User: The target is COP9 signalosome complex subunit 7a, from Neoptera.

Target sequence: MTNMKDSATTTASSSSNPLEQFVLLAKSAKGAAAMELIRQVLSAPGVHVFGELLDMPNIKELENGPNINYYRTLKLFAYGTYRQYLENKDQLLELSIAEKKKLQHLTIVTLATKLKVRFL

Starting binder: MNKKVSKAEMKAALAKLSPEDRKLFLRLIKQLSPEILEMIVRGILKDEKFAQEFVEGMRENFGIED

This is the structural model for those sequences.
Amino acid sequence: MTNMKDSATTTASSSSNPLEQFVLLAKSAKGAAAMELIRQVLSAPGVHVFGELLDMPNIKELENGPNINYYRTLKLFAYGTYRQYLENKDQLLELSIAEKKKLQHLTIVTLATKLKVRFL
Amino acid sequence: MNKKVSKAEMKAALAKLSPEDRKLFLRLIKQLSPEILEMIVRGILKDEKFAQEFVEGMRENFGIED
């Protein structure tokens, strides 16, 4: 019934915050592991907030190295817009169709929130 | 006031948009939570600058599909 062990596969056993597992992994993920973690989080269903992950030391270290495109892409999902993606593709990761749709959704939220603060 | 956008509020907000902008807006709102939709609709109805800037941002991000 519900007596199964909550091994590494229990990532969603009790409506756990999906970003929390990525943050936990980022504590020990450096270099290539951090890059792979970013790739996974961009496409992860249900993950729509990225600021905490972006601020982690191992993730921020990518900003100072040859893999800055991973850092830039995560930052774009956290605070940027789909237009910024289109204008800067050569400096970013290539996005899947699902990742593009997710960014478009996040873009609307960003626009609405910014304009609310500015004009309302 | 209700948290959800009424049909009358939605119709009024759409009336402030050009036909082309309505098409784009209706496509985009299918993915929005009720809270974000309310913010956008109320913003369009309450403030002309909000409406102008939102429409401009919408065109810039979704009117050019590649």
């Amino acid at each position: 019934m519900t007596n199964m062990k909550d091994s590494a596969t229990t990532t969603a056993s009790s409506s756990s915050n999906p970003l929390e597992q990525f943050v936990l992994l980022a504590k020990s993920a450096k270099g290539a592991a951090a890059m792979e973690l970013i790739r996974q989080v961009l496409s992860a269903p249900g993950v729509h907030v990225f600021g905490e992950l972006l601020d982690m030391p191992n993730i921020k270290e990518l900003e100072n190295g040859p893999n800055i495109n991973y850092y830039r892409t995560l930052k774009l999902f956290a605070y940027g817009t789909y237009r910024q993606y289109l204008e800067n593709k050569d400096q970013l990761l290539e996005l899947s169709i699902a990742e593009k749709k997710k960014l478009q959704h996040l873009t609307i939220v960003t626009l609405a929130t910014k304009l609310k603060v500015r004009f309302l | 006031m209700n948290k959800k956008v009424s049909k009358a509020e939605m119709k009024a907000a759409l009336a402030k948009l050009s036909p082309e902008d309505r098409k784009l807006f209706l496509r985009l709102i299918k993915q929005l939570s009720p809270e974000i939709l309310e913010m956008i609709v109320r913003g369009i109805l309450k403030d002309e600058k909000f409406a102008q800037e939102f429409v401009e941002g919408m065109r810039e991000n979704f009117g050019i599909e590649d």

Model: All complexes here are modelled, and the binding outcomes are predictions, not measurements.

User: Binder Glu53 touches target Leu115 and Phe119; binder Asn61 touches target Arg83 and Thr107 and hydrogen-bonds to the Tyr82 and Arg83 backbone. Is p.Glu53Asp with p.Asn61Glu harmful or helpful?

Model: Harmful, by prediction, so the starting binder remains the current lead. The mutant cannot be placed reliably. Shortening one side chain or charging the other may disturb those contacts.

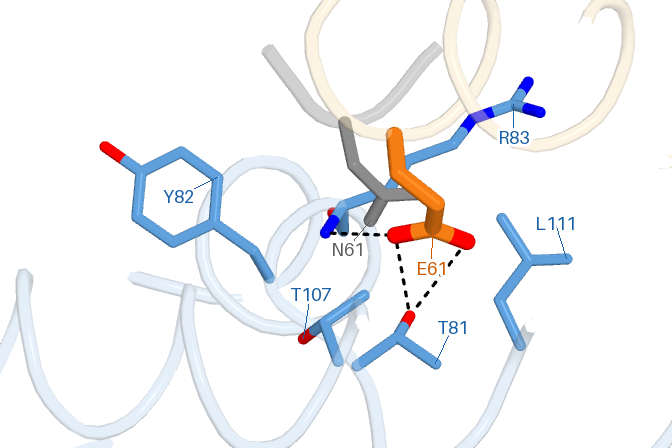
Binder p.Asn61Glu (old side chain gray, new orange) beside target Tyr82, Arg83 and Thr107 (blue). Only one of the repeated predictions is pictured each time, with dashes for its possible hydrogen bonds; the text counts only contacts that most of the models share.

User: Binder Gly43 and Lys46 only graze target Leu120. Quick sanity check on p.Gly43Ile with p.Lys46Phe: gain, loss, or wash?

Model: A large predicted loss, with no dependable binding mode. There may be too little room for the added bulk.

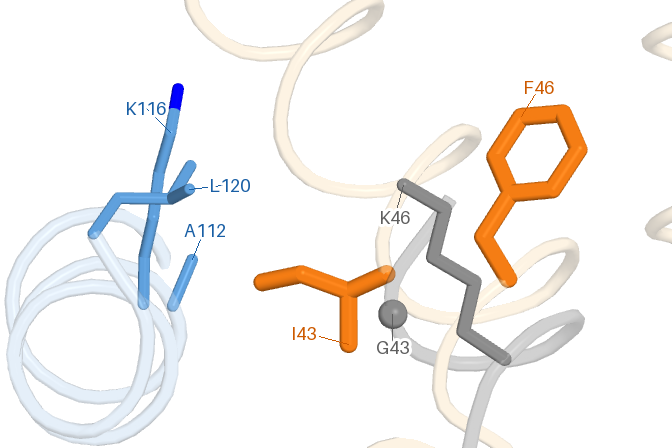
Binder p.Gly43Ile and p.Lys46Phe with target Ala112, Lys116 and Leu120.

User: Binder Gln31 makes a backbone hydrogen bond to target His105, and binder Asn61 bonds to the target backbone. Is p.Gln31Ile with p.Asn61Gln predicted to bind more strongly?

Model: Yes, it appears to, and it becomes the current lead. Ile31 rests against target Lys101, Gln104 and Ile108. Gln61 retains target Thr107 and the Arg83 backbone bond, adding a hydrogen bond to Thr81. Extra nonpolar packing, the amide's longer reach, or both may help.

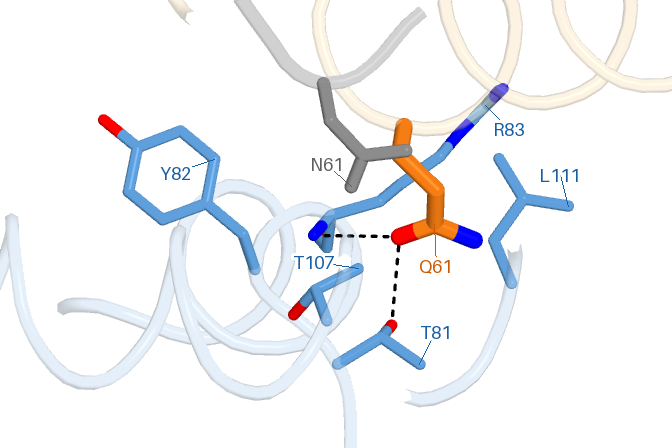
Binder p.Asn61Gln with target Thr81, Arg83 and Thr107.

User: Binder Glu53 contacts target Leu115 and Phe119; binder Phe54 covers target Ile108, Leu111 and Leu115. Characterise the outcome of p.Glu53Asp with p.Phe54Leu.

Model: Severely impaired predicted binding. Asp53 loses target Phe119, and Leu54 trades target Ile108 for Ala112. Binder Asp47 replaces Lys49 against target Phe119, while binder Phe50 loses target Lys116 and Leu120. The smaller side chains probably unsettle how their helix sits.

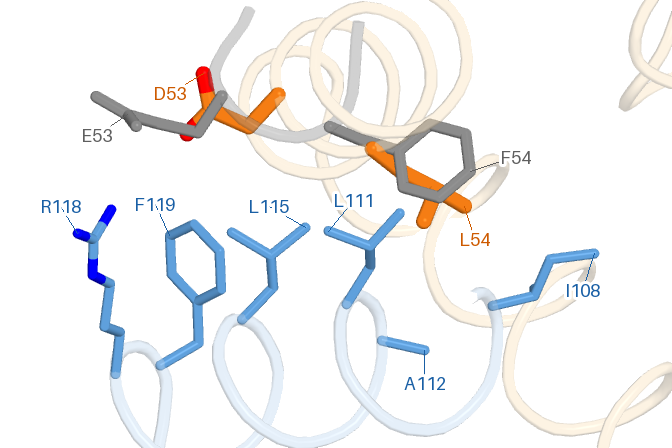
Binder p.Glu53Asp and p.Phe54Leu with target Ile108, Leu115 and Phe119.

User: Binder Glu60 makes a backbone hydrogen bond to target Arg83. Is the p.Glu60Tyr mutant a weaker or stronger partner?

Model: Apparently neither, as modelled, so the current lead stands. Tyr60 keeps the bond and leans on target Arg83, and binder Ile64 reaches target Leu86. These additions seem to count for little.

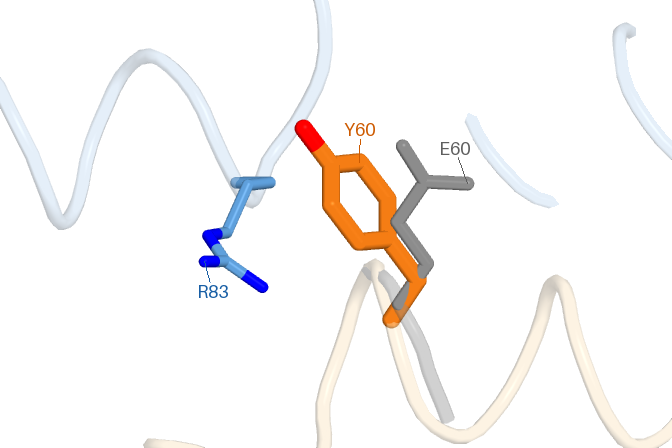
Binder p.Glu60Tyr with target Arg83.

User: Binder Met39 lies against target Ala112 and Lys116; binder Ile64, in a loop, brushes target Arg83. Is p.Met39Ile with p.Ile64Gly harmful or helpful?

Model: Predicted to be helpful, so both join the current lead. Ile39 keeps the same partners, Gly64 has no lasting contact, and binder Phe54 leaves target Ile108. The contacts do not explain the gain.

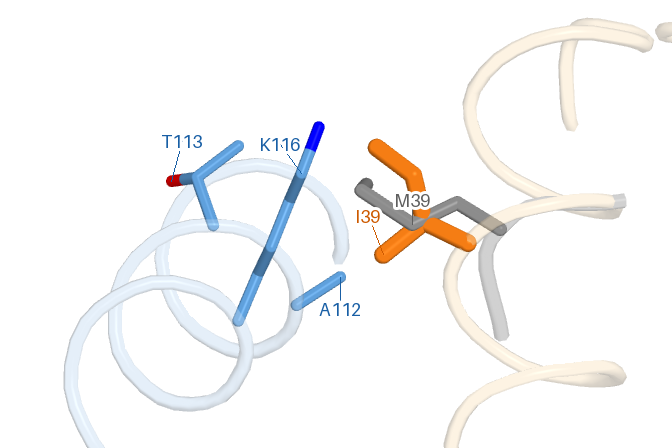
Binder p.Met39Ile with target Ala112, Thr113 and Lys116.

User: Binder Phe50 sits among target Leu115, Lys116, Phe119 and Leu120; binder Glu53 shares Leu115 and Phe119. Is p.Phe50Ser with p.Glu53Ile a gain, loss, or wash?

Model: A predicted loss. Ser50 keeps only target Leu115, Ile53 merely skims target Lys114, and binder Lys49 loses target Phe119. Serine is probably too small and polar for this greasy patch, though either substitution could contribute.

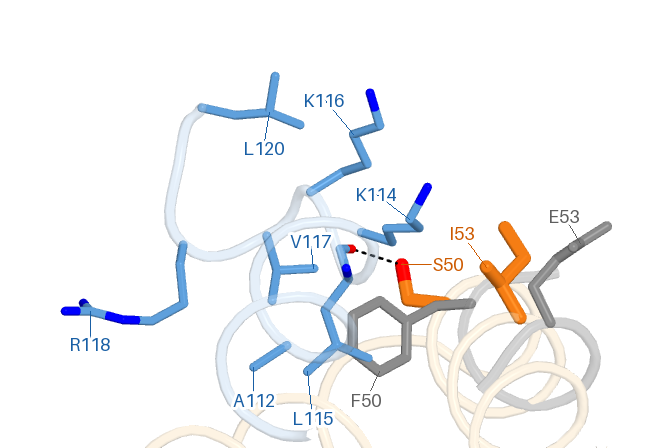
Binder p.Phe50Ser and p.Glu53Ile with target Lys114, Leu115 and Leu120.

User: Binder Asp47, in a loop, has only glancing contact with target Phe119 and Leu120. Is p.Asp47Leu predicted to bind more strongly?

Model: No, predicted binding is far weaker, and no credible complex emerges. Aspartate may support the binder's own shape by capping the next helix, which leucine's side chain cannot do.

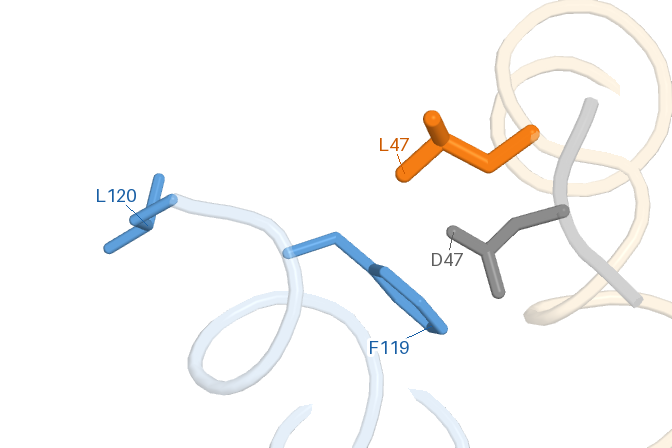
Binder p.Asp47Leu with target Phe119 and Leu120.

User: Binder Asp47 borders target Phe119 and Leu120, which binder Phe50 covers along with Leu115 and Lys116. Characterise p.Asp47Gly with p.Phe50Leu.

Model: Greatly impaired predicted binding, with no trustworthy placement. Glycine may loosen the loop, and leucine may underfill the patch.

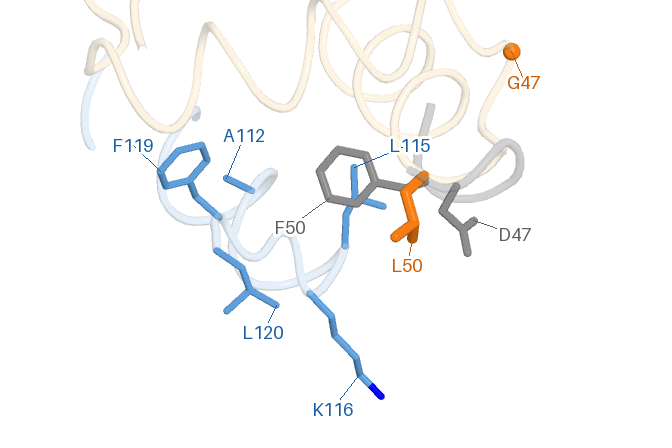
Binder p.Asp47Gly and p.Phe50Leu with target Leu115, Phe119 and Leu120.

User: Binder Leu32 meets target Ile108, and binder Ile40 meets target Ala112. Does p.Leu32Arg with p.Ile40Gln make a weaker or stronger partner?

Model: Much weaker, the prediction suggests, and its position on the target is uncertain. Burying charged or polar groups against this nonpolar face is probably costly.

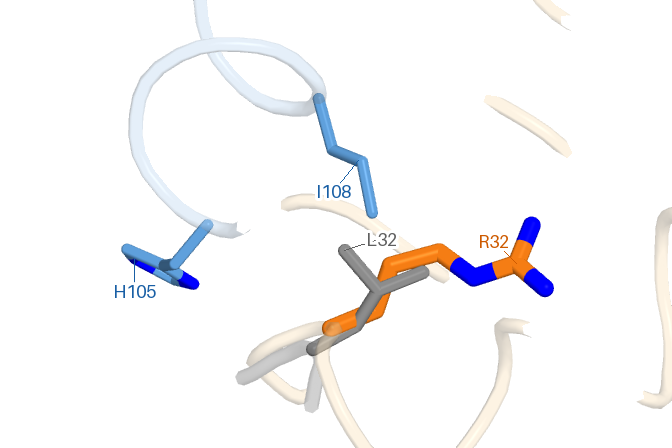
Binder p.Leu32Arg with target His105 and Ile108.

User: Binder Arg59 grazes target Arg83, to which binder Glu60 makes its backbone bond. Is p.Arg59Glu with p.Glu60Asp harmful or helpful?

Model: Neither; it is predicted to be roughly neutral and is not kept. Both contacts persist, so extra negative charge here seems to offer little.

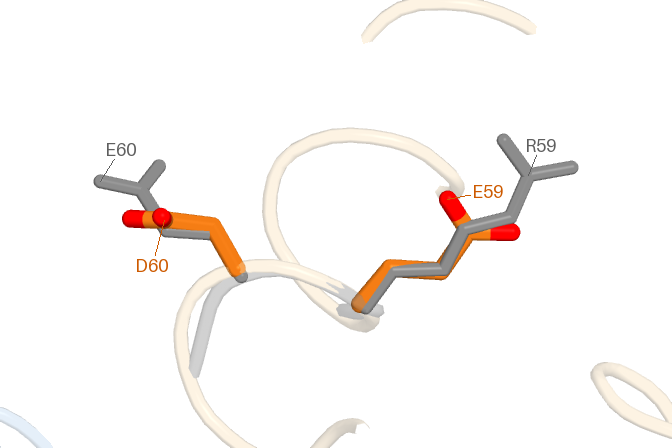
Binder p.Arg59Glu and p.Glu60Asp, with no target residue near enough to draw.

User: Binder Lys46 brushes target Leu120; binder Phe54 now rests on target Leu111 and Leu115. Quick check on p.Lys46Thr with p.Phe54Leu: gain, loss, or wash?

Model: A large computed loss. Thr46 has no stable contact, and Leu54 keeps only target Leu115. Binder Ile39 loses target Ala112 and Lys116, and binder Phe50 loses target Leu120. Both Leu54 mutants fare badly, suggesting the ring matters, although neither isolates it.

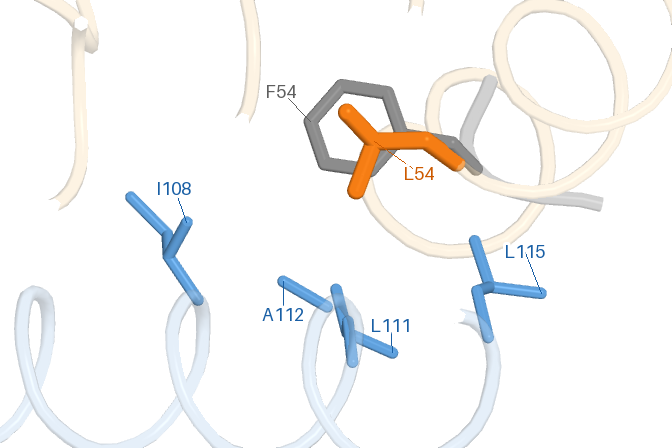
Binder p.Phe54Leu with target Leu111, Ala112 and Leu115.

User: Binder Asp47 skims target Phe119 and Leu120, while binder Lys49 lies on Phe119. Is p.Asp47Ser with p.Lys49Arg predicted to bind more strongly?

Model: No, it appears comparable, so the current lead stays. Contacts are unchanged. Serine can cap a helix as aspartate does, and arginine resembles lysine in reach and charge, which may explain the tolerance.

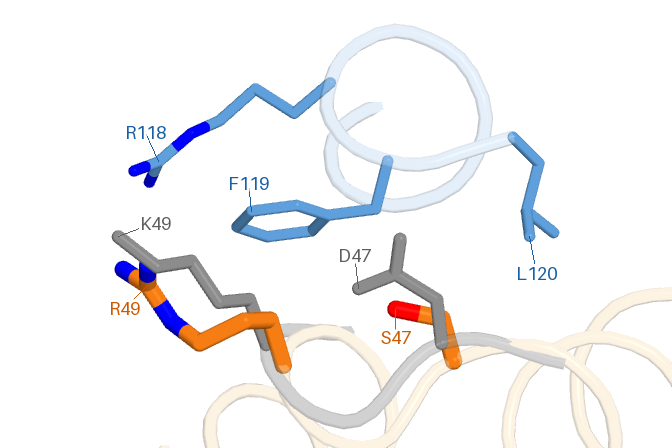
Binder p.Asp47Ser and p.Lys49Arg with target Arg118, Phe119 and Leu120.

User: For those same binder residues beside target Phe119, characterise p.Asp47Gly with p.Lys49Phe.

Model: Sharply impaired predicted binding, with no reliable arrangement. This fits a need for a small polar side chain at binder position 47, though Phe49 may also hurt.

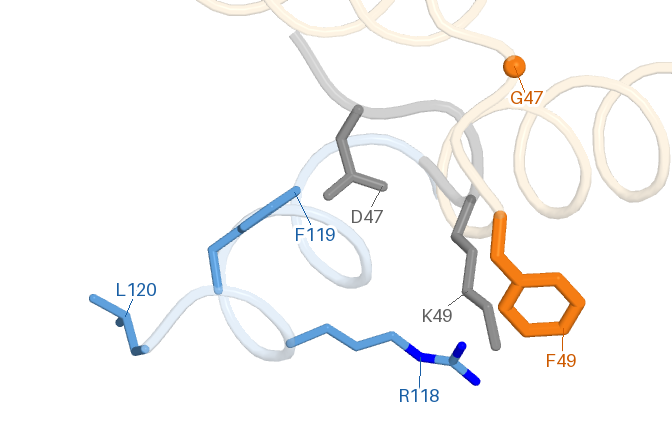
Binder p.Asp47Gly and p.Lys49Phe with target Arg118, Phe119 and Leu120.

User: Leu28, in the binder's second helix, touches target Ile108. Is the p.Leu28His mutant a weaker or stronger partner?

Model: Stronger, as modelled, and it becomes the current lead. His28 still touches target Ile108, while binder Met58 newly reaches target Ile108 and Leu111. The benefit may therefore be indirect, through repacking nearby.

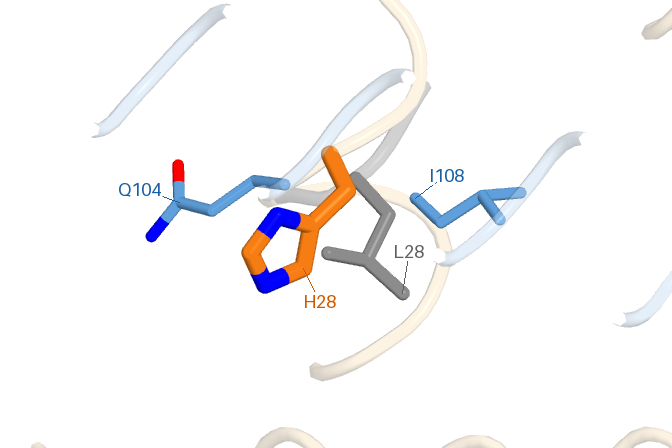
Binder p.Leu28His with target Gln104 and Ile108.

User: Binder Phe50 now contacts target Leu115, Phe119 and Leu120. Is p.Phe50Leu alone harmful or helpful?

Model: Very harmful, by prediction. Leu50 hardly reaches target Leu115, binder Lys49 and Glu53 both lose target Phe119, and Glu53 also loses Leu115. Hydrophobicity alone seems insufficient: the broad ring probably seats its neighbours too.

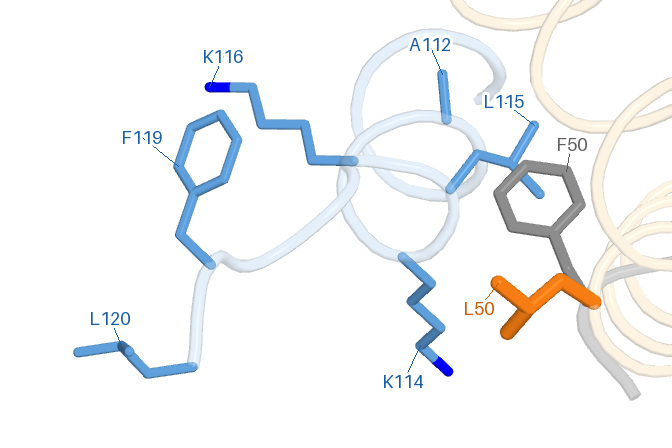
Binder p.Phe50Leu with target Leu115, Phe119 and Leu120.

User: Which design is best overall?

Model: The one carrying p.Leu28His, p.Gln31Ile, p.Met39Ile, p.Asn61Gln and p.Ile64Gly, which is predicted to bind far better than the start.

Final binder: MNKKVSKAEMKAALAKLSPEDRKLFLRHIKILSPEILEIIVRGILKDEKFAQEFVEGMREQFGGED

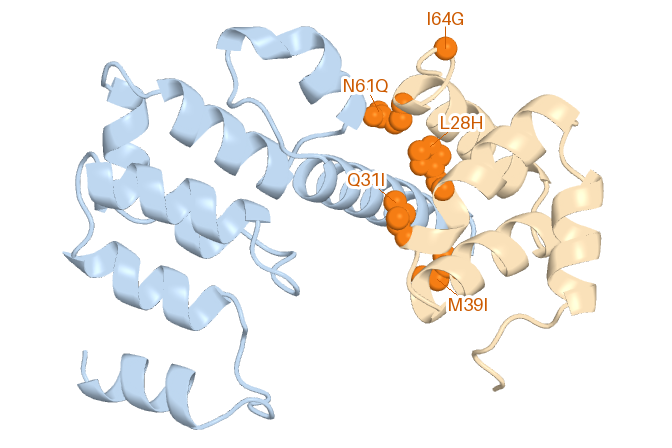
The final complex, target pale blue and binder pale orange, with side chains that differ from the start as orange spheres.

User: What does this target want from a binder?

Model: The predictions favor nonpolar cover from target Ile108 to Leu120. On the binder, that means an aromatic ring at 50 and probably 54, supported by Leu32, Ile36, Ile39, Ile40, Met58 and Phe62, with long side chains at 49 and 53 against target Phe119.

They also favor histidine over leucine at binder position 28, and Ile31 together with Gln61, whose neutral amide reaches target Thr81. Binder position 47 seems to need a small polar residue, while 59 and 60 tolerate the substitutions tried.

They argue against shrinking binder Phe50 or placing leucine at 47. Less certainly, since these come from paired substitutions, they disfavor glycine at 47, aspartate at 53, leucine at 54, bulky nonpolar groups at 43 and 46, and charged or polar ones at 32 and 40.